The target is a NUDIX hydrolase from Actinomycetes.

Target sequence: MTAREAPAAFAPEAVPVREAATVALVRDARVGGGVEVFLQHRVATMQFAAGMSVFPGGGVEPRDYHGTRPWRGPEPEWWAGRFGIEADRAAAAVRGVARELFEETGVLLAEPATGPGAAAPADPPGPDERRALDAGEGDLDSLLAAHGLVLSAHLLRPWDRWTTPVGPPRRYDTLFFVAALPHGVEPDGGTTEARATEWIRADDAAQAGTLGRLGMLRPTLDVLSDLAAAADVDEVLATPRAIAPGGN

Starting nanobody, numbered sequentially along the chain: DVQLVESGGGLVQPGGSLRLSCAASGFTSSIVGMGWFRQAPGKEREFIGAIRSKGGRTFYAVSEKGRFTISRDNSKNTLYLQMNSLRPEDTAVYYCAALGEEPNGFILKLYWGQGTLVTVSS

All structures and binding outcomes here are computed predictions about the interface, and none has been checked by experiment.

## Variant 1: p.Ile107Thr

This CDR3 substitution is predicted to impair binding severely. The binder's Ile107 only grazes target Leu217, yet with threonine the nanobody cannot be placed reliably. So slight a contact does not explain the loss.

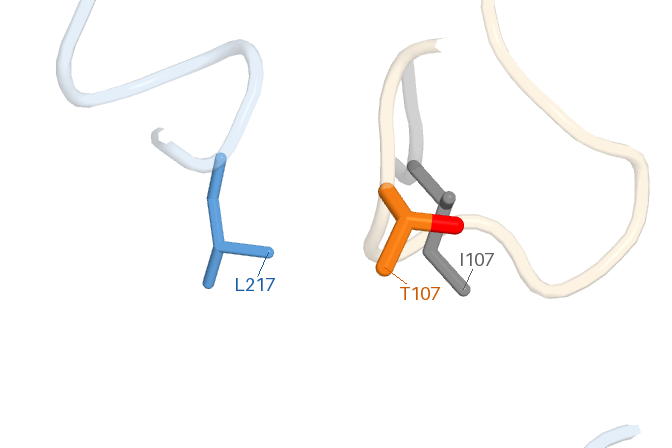
p.Ile107Thr beside target Leu217, with the old side chain in gray, the new one in orange and the target in blue. These views use one predicted model apiece and draw its polar contacts as dashes; some don't hold up in repeat predictions, and the text doesn't count them.

## Variant 2: p.Gly33Tyr + p.Arg52Lys

Together, these substitutions in CDR1 and CDR2 are predicted to impair binding. The binder's Arg52 lies against target Thr210 and Leu221, forms a salt bridge with Asp222 and hydrogen-bonds to Ser225. Lysine keeps only the salt bridge.

Where Gly33 brushed target Thr210, tyrosine reaches Leu221 and hydrogen-bonds to Asp222 and Ser225. Neighbors rearrange too, with binder Arg57 replacing Lys54 as the partner of target Asp226. Neither substitution can be blamed alone.

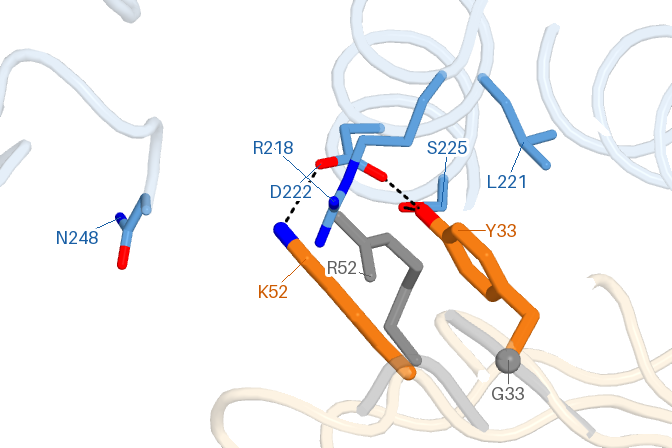
p.Gly33Tyr + p.Arg52Lys near target Arg218, Leu221, Asp222 and Ser225, with the old binder laid onto the new pose.

## Variant 3: p.Phe106Val

Valine at this CDR3 position is predicted to impair binding greatly. The binder's Phe106 rests against target Trp162, Thr163, Thr164, Pro165, Leu217 and Pro219, while its backbone hydrogen-bonds to that of Arg218. With valine, no dependable binding mode emerges. A short, branched side chain probably cannot cover the surface that the ring spans.

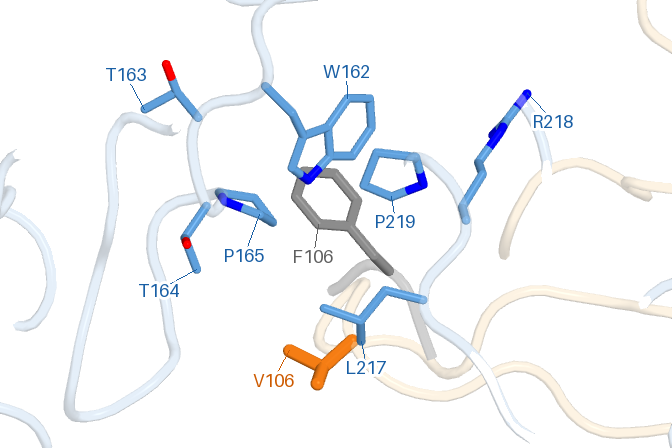
p.Phe106Val among target Trp162 to Pro165 and Leu217 to Pro219.

## Variant 4: p.Phe59His

This CDR2 change is predicted to impair binding sharply. The binder's Phe59 sits on a target helix at Asp203, Ala206 and Gln207, and histidine leaves the position of the nanobody uncertain. Its smaller, more polar ring may pack less well on this helix.

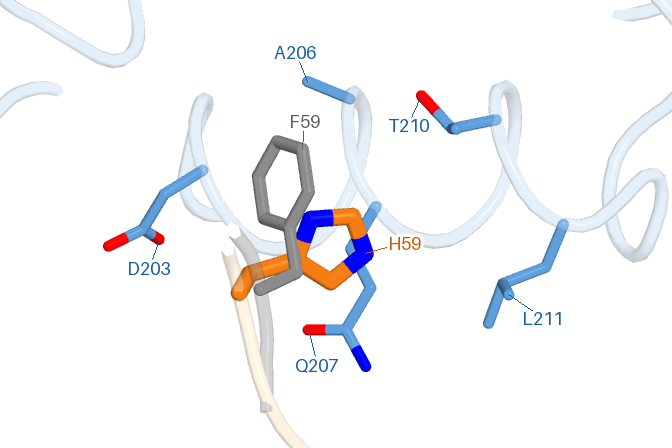
p.Phe59His near target Asp203, Ala206 and Gln207, with the variant laid onto the earlier design's pose.

## Variant 5: p.Phe106Trp

Enlarging the ring at binder position 106 is predicted to impair binding. Tryptophan keeps the packing partners and backbone hydrogen bond of phenylalanine, and binder Leu108 even gains contact with target Leu221. The contacts do not account for the decline.

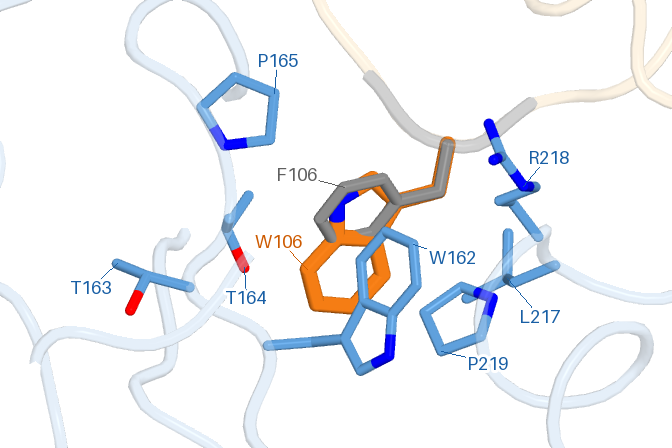
p.Phe106Trp with target Trp162 to Pro165 and Leu217 to Pro219.

## Variant 6: p.Ser29Gly

Glycine at this CDR1 position is predicted to improve binding, and the variant becomes the parent sequence, on which further substitutions are made. Neither serine nor glycine touches the target consistently, although binder Ala50 now meets target Leu211. Glycine allows backbone angles that serine disfavors, so it may let the loop settle differently, but no direct contact explains the gain.

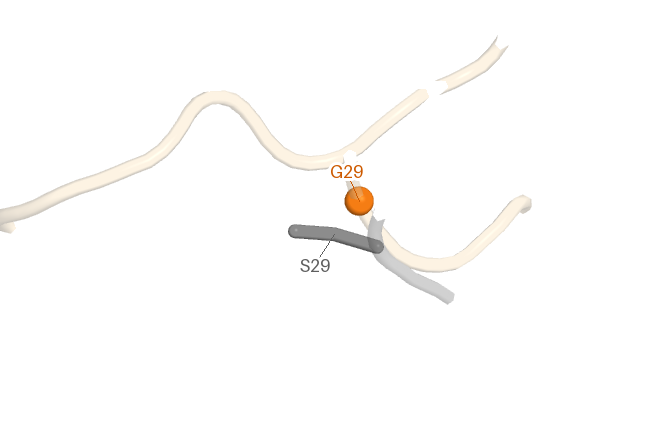
p.Ser29Gly, with no target residue near enough to draw.

## Variant 7: p.Phe106Val

In the parent sequence carrying Gly29, valine is again predicted to impair binding severely. The ring that joined the target's Trp162 and Leu217 regions is gone, and the complex cannot be modelled with confidence. The CDR1 change evidently does not compensate.

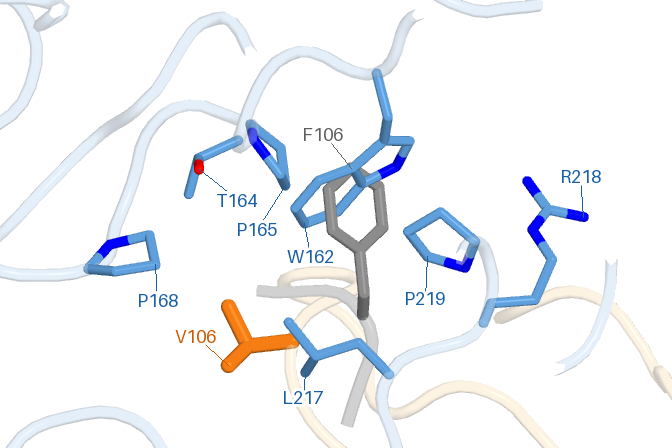
p.Phe106Val near target Trp162, Thr164, Pro165, Pro168 and Leu217 to Pro219.

## Variant 8: p.Ser53Asp

Adding a negative charge here in CDR2 is predicted to improve binding, and Asp53 joins Gly29 in the parent sequence. Serine had no stable partner on the target, whereas aspartate forms a salt bridge with Arg218.

That target arginine already pairs with binder Glu101, but it also lies near the positive charge of binder Arg52. The added carboxylate plausibly offsets this repulsion. The gain comes despite the loss of the contact between binder Ala50 and target Leu211.

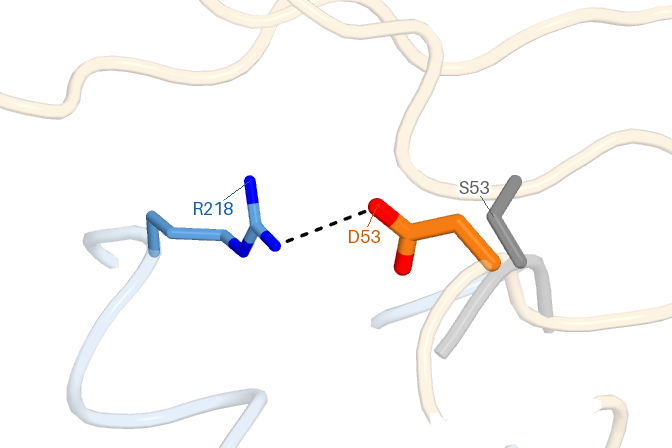
p.Ser53Asp beside target Arg218.

## Variant 9: p.Phe106Val

With Asp53 present, valine is still predicted to impair binding, though less drastically. The nanobody can now be placed, but Val106 merely skims target Trp162, Thr164, Pro168 and Leu217, and the backbone hydrogen bond to Arg218 disappears. A new contact between binder Arg57 and target Ala229 does not make up the difference. Asp53 may help hold the complex in place without replacing the ring's packing.

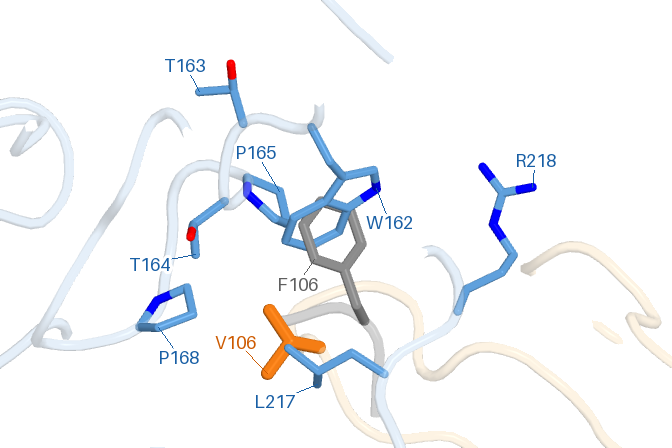
p.Phe106Val with target Trp162 to Pro165, Pro168, Leu217 and Arg218.

## Variant 10: p.Arg52Ile

Replacing this CDR2 arginine with isoleucine is predicted to impair binding. Ile52 touches target Ala206 and Thr210 but can form neither the salt bridge to Asp222 nor the hydrogen bond to Ser225. Binder Asp53 also loses its bridge to target Arg218, and nearby packing shifts. These polar links seem to be worth more than relief from the like charge of Arg218.

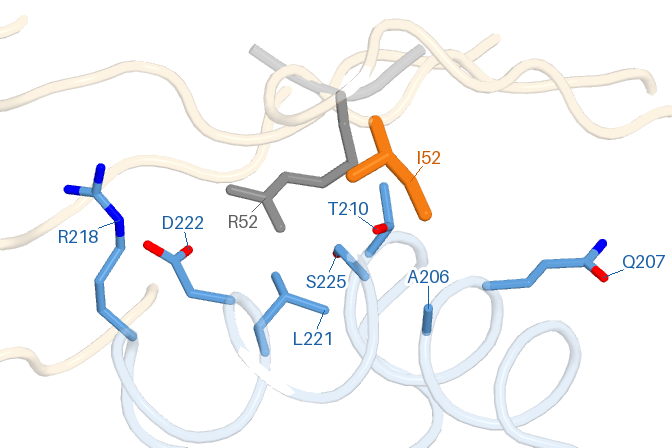
p.Arg52Ile among target Ala206, Thr210, Arg218, Asp222 and Ser225.

## Variant 11: p.Phe106Glu

Glutamate at binder position 106 is predicted to impair binding. Of the ring's broad footprint, only a glancing contact with target Leu217 remains. Elsewhere, binder Lys54 pairs with target Asp160 and binder Ile107 meets target Met52, suggesting a shifted pose. A carboxylate is costly to remove from water and probably suits this largely nonpolar patch poorly.

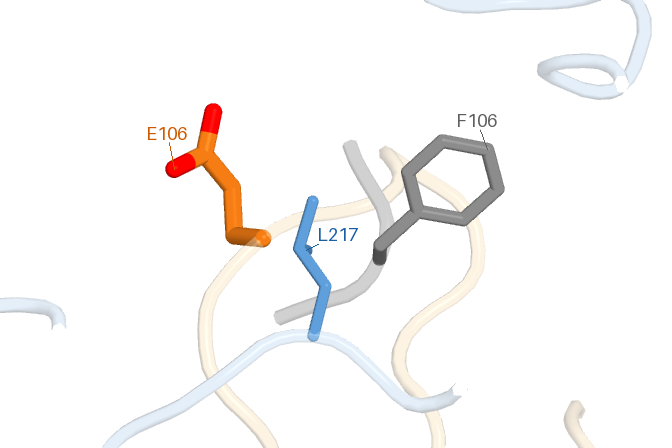
p.Phe106Glu beside target Leu217, with the old binder laid onto the new pose.

## Variant 12: p.Leu99Phe + p.Glu101Thr

This CDR3 pair is predicted to impair binding greatly. Phe99 keeps leucine's contact with target Thr210 and extends to Gly209 and Leu221, while binder Arg52 loses its hold on Thr210. Thr101 still lies against target Arg218 but lacks glutamate's salt bridge. Crowding by the ring, the missing charge or both could be responsible.

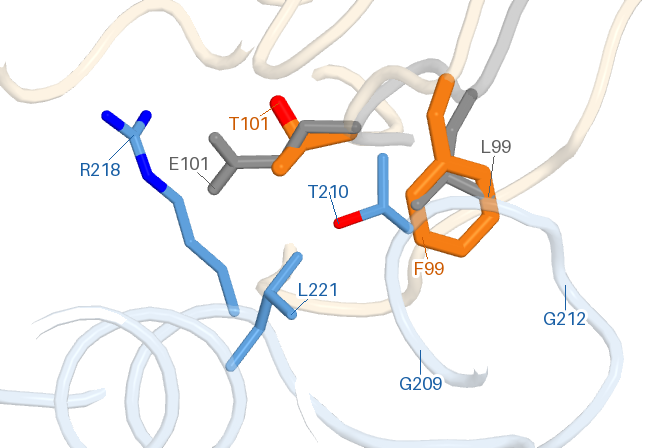
p.Leu99Phe + p.Glu101Thr near target Gly209, Thr210, Gly212, Arg218 and Leu221.

## Variant 13: p.Arg57Leu + p.Leu110Phe

These substitutions are jointly predicted to improve binding, and both enter the parent sequence. In CDR2, Arg57 contacted target Ala228 and hydrogen-bonded to its backbone, whereas leucine rests on Ser225. In CDR3, Phe110 retains leucine's contact with target Leu211 and also covers Gly212, where the lack of a side chain may leave room for a ring.

Binder Leu108 additionally picks up target Leu217. Better nonpolar packing is a reasonable explanation, but the share of each substitution is unknown.

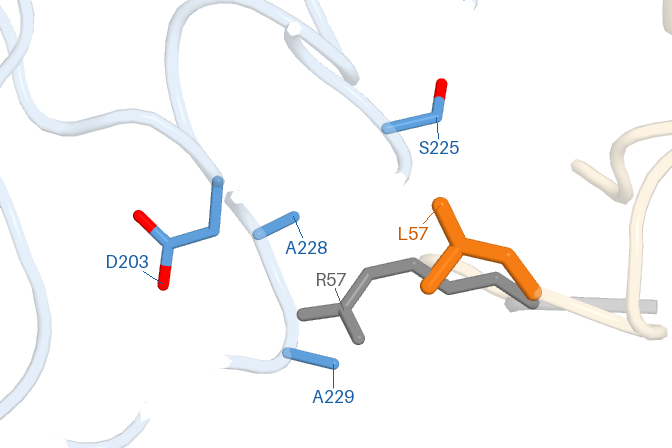
p.Arg57Leu near target Asp203, Ser225, Ala228 and Ala229.

## Variant 14: p.Leu99His

Histidine at this CDR3 site is predicted to impair binding. It stays against target Thr210 and adds hydrogen bonds to the backbone of Gly209 and Thr210. However, binder Phe106 gains target Pro168 while losing Thr163, Pro219 and its backbone bond to Arg218. The local gain appears to be outweighed by disturbance farther along the loop.

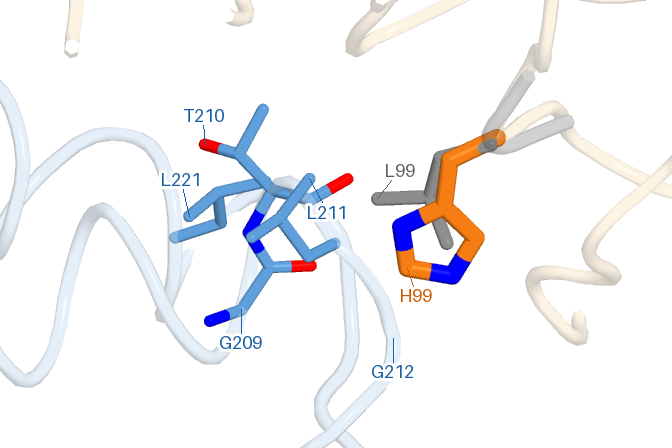
p.Leu99His with target Gly209 to Gly212 and Leu221.

## Variant 15: p.Phe106Asp

Exchanging the CDR3 ring for aspartate is predicted to impair binding. Asp106 contacts target Trp162 and Leu217 but gives up Thr163 to Pro165, Pro219 and the backbone bond to Arg218. Binder Leu108 also comes away from target Leu217 and Leu221. Aspartate is probably both too short and too polar for this surface.

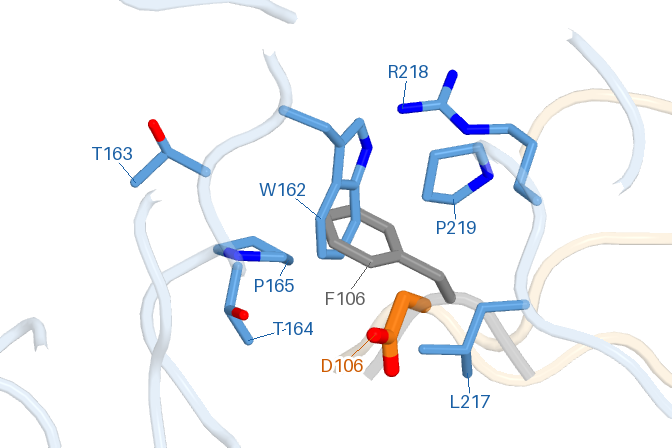
p.Phe106Asp among target Trp162 to Pro165 and Leu217 to Pro219.

## Variant 16: p.Arg52Phe

An aromatic ring at binder position 52 is predicted to impair binding. Phenylalanine reaches target Leu221, Asp222 and Ser225, but it loses Thr210 and forms neither arginine's salt bridge nor its hydrogen bond. As with isoleucine, packing alone seems insufficient here.

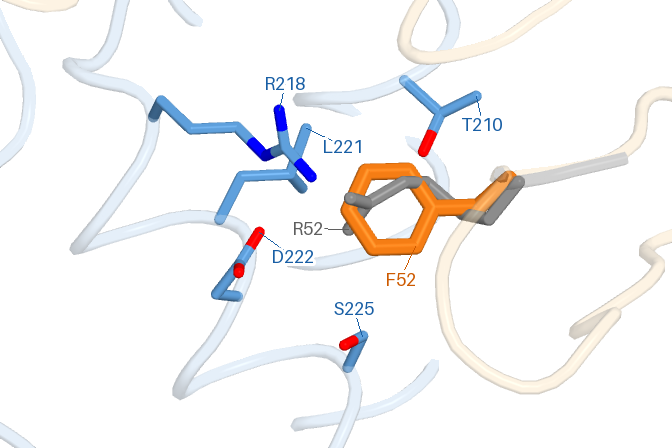
p.Arg52Phe near target Thr210, Arg218, Leu221, Asp222 and Ser225.

## The resulting design

The best design carries p.Ser29Gly + p.Ser53Asp + p.Arg57Leu + p.Leu110Phe. It is predicted to bind far better than the starting nanobody, and its interface is modelled with confidence.

Final sequence: DVQLVESGGGLVQPGGSLRLSCAASGFTGSIVGMGWFRQAPGKEREFIGAIRDKGGLTFYAVSEKGRFTISRDNSKNTLYLQMNSLRPEDTAVYYCAALGEEPNGFILKFYWGQGTLVTVSS

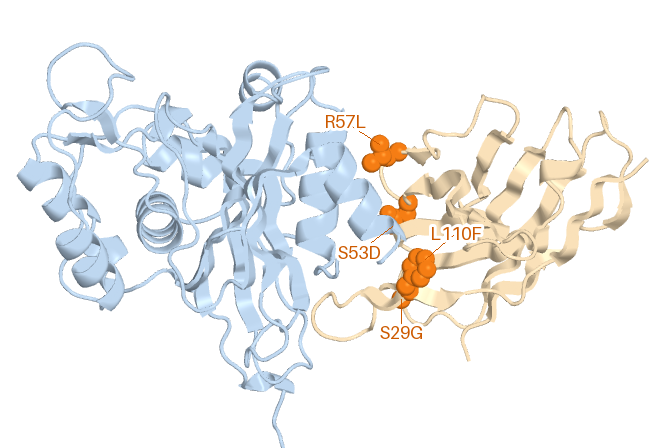
The whole final complex, with the target in pale blue, the binder in pale orange and the side chains that differ from the start as orange spheres.

The predictions favor phenylalanine at binder position 106, spanning target Trp162 to Pro165 and Pro219, with a backbone hydrogen bond to Arg218. They also favor complementary charges along the target helix: binder Asp53 and Glu101 facing Arg218, and binder Arg52 facing Asp222. Binder Lys54 extends this pattern to target Asp226, though it is never varied.

Around these charges, the favored side chains are hydrophobic. Binder Phe59 covers target Ala206, Gln207 and Thr210, binder Leu99 meets Thr210, and framework Phe37 and Phe47 lie against target Leu211. In the binder, Leu57 and Phe110 are favored as a pair, while Gly29 and Ile107 are preferred for reasons the contacts leave open.

The predictions argue against smaller, larger or acidic replacements for Phe106, nonpolar replacements for Arg52, histidine at 59 or 99, and combining a ring at 99 with loss of the charge at 101.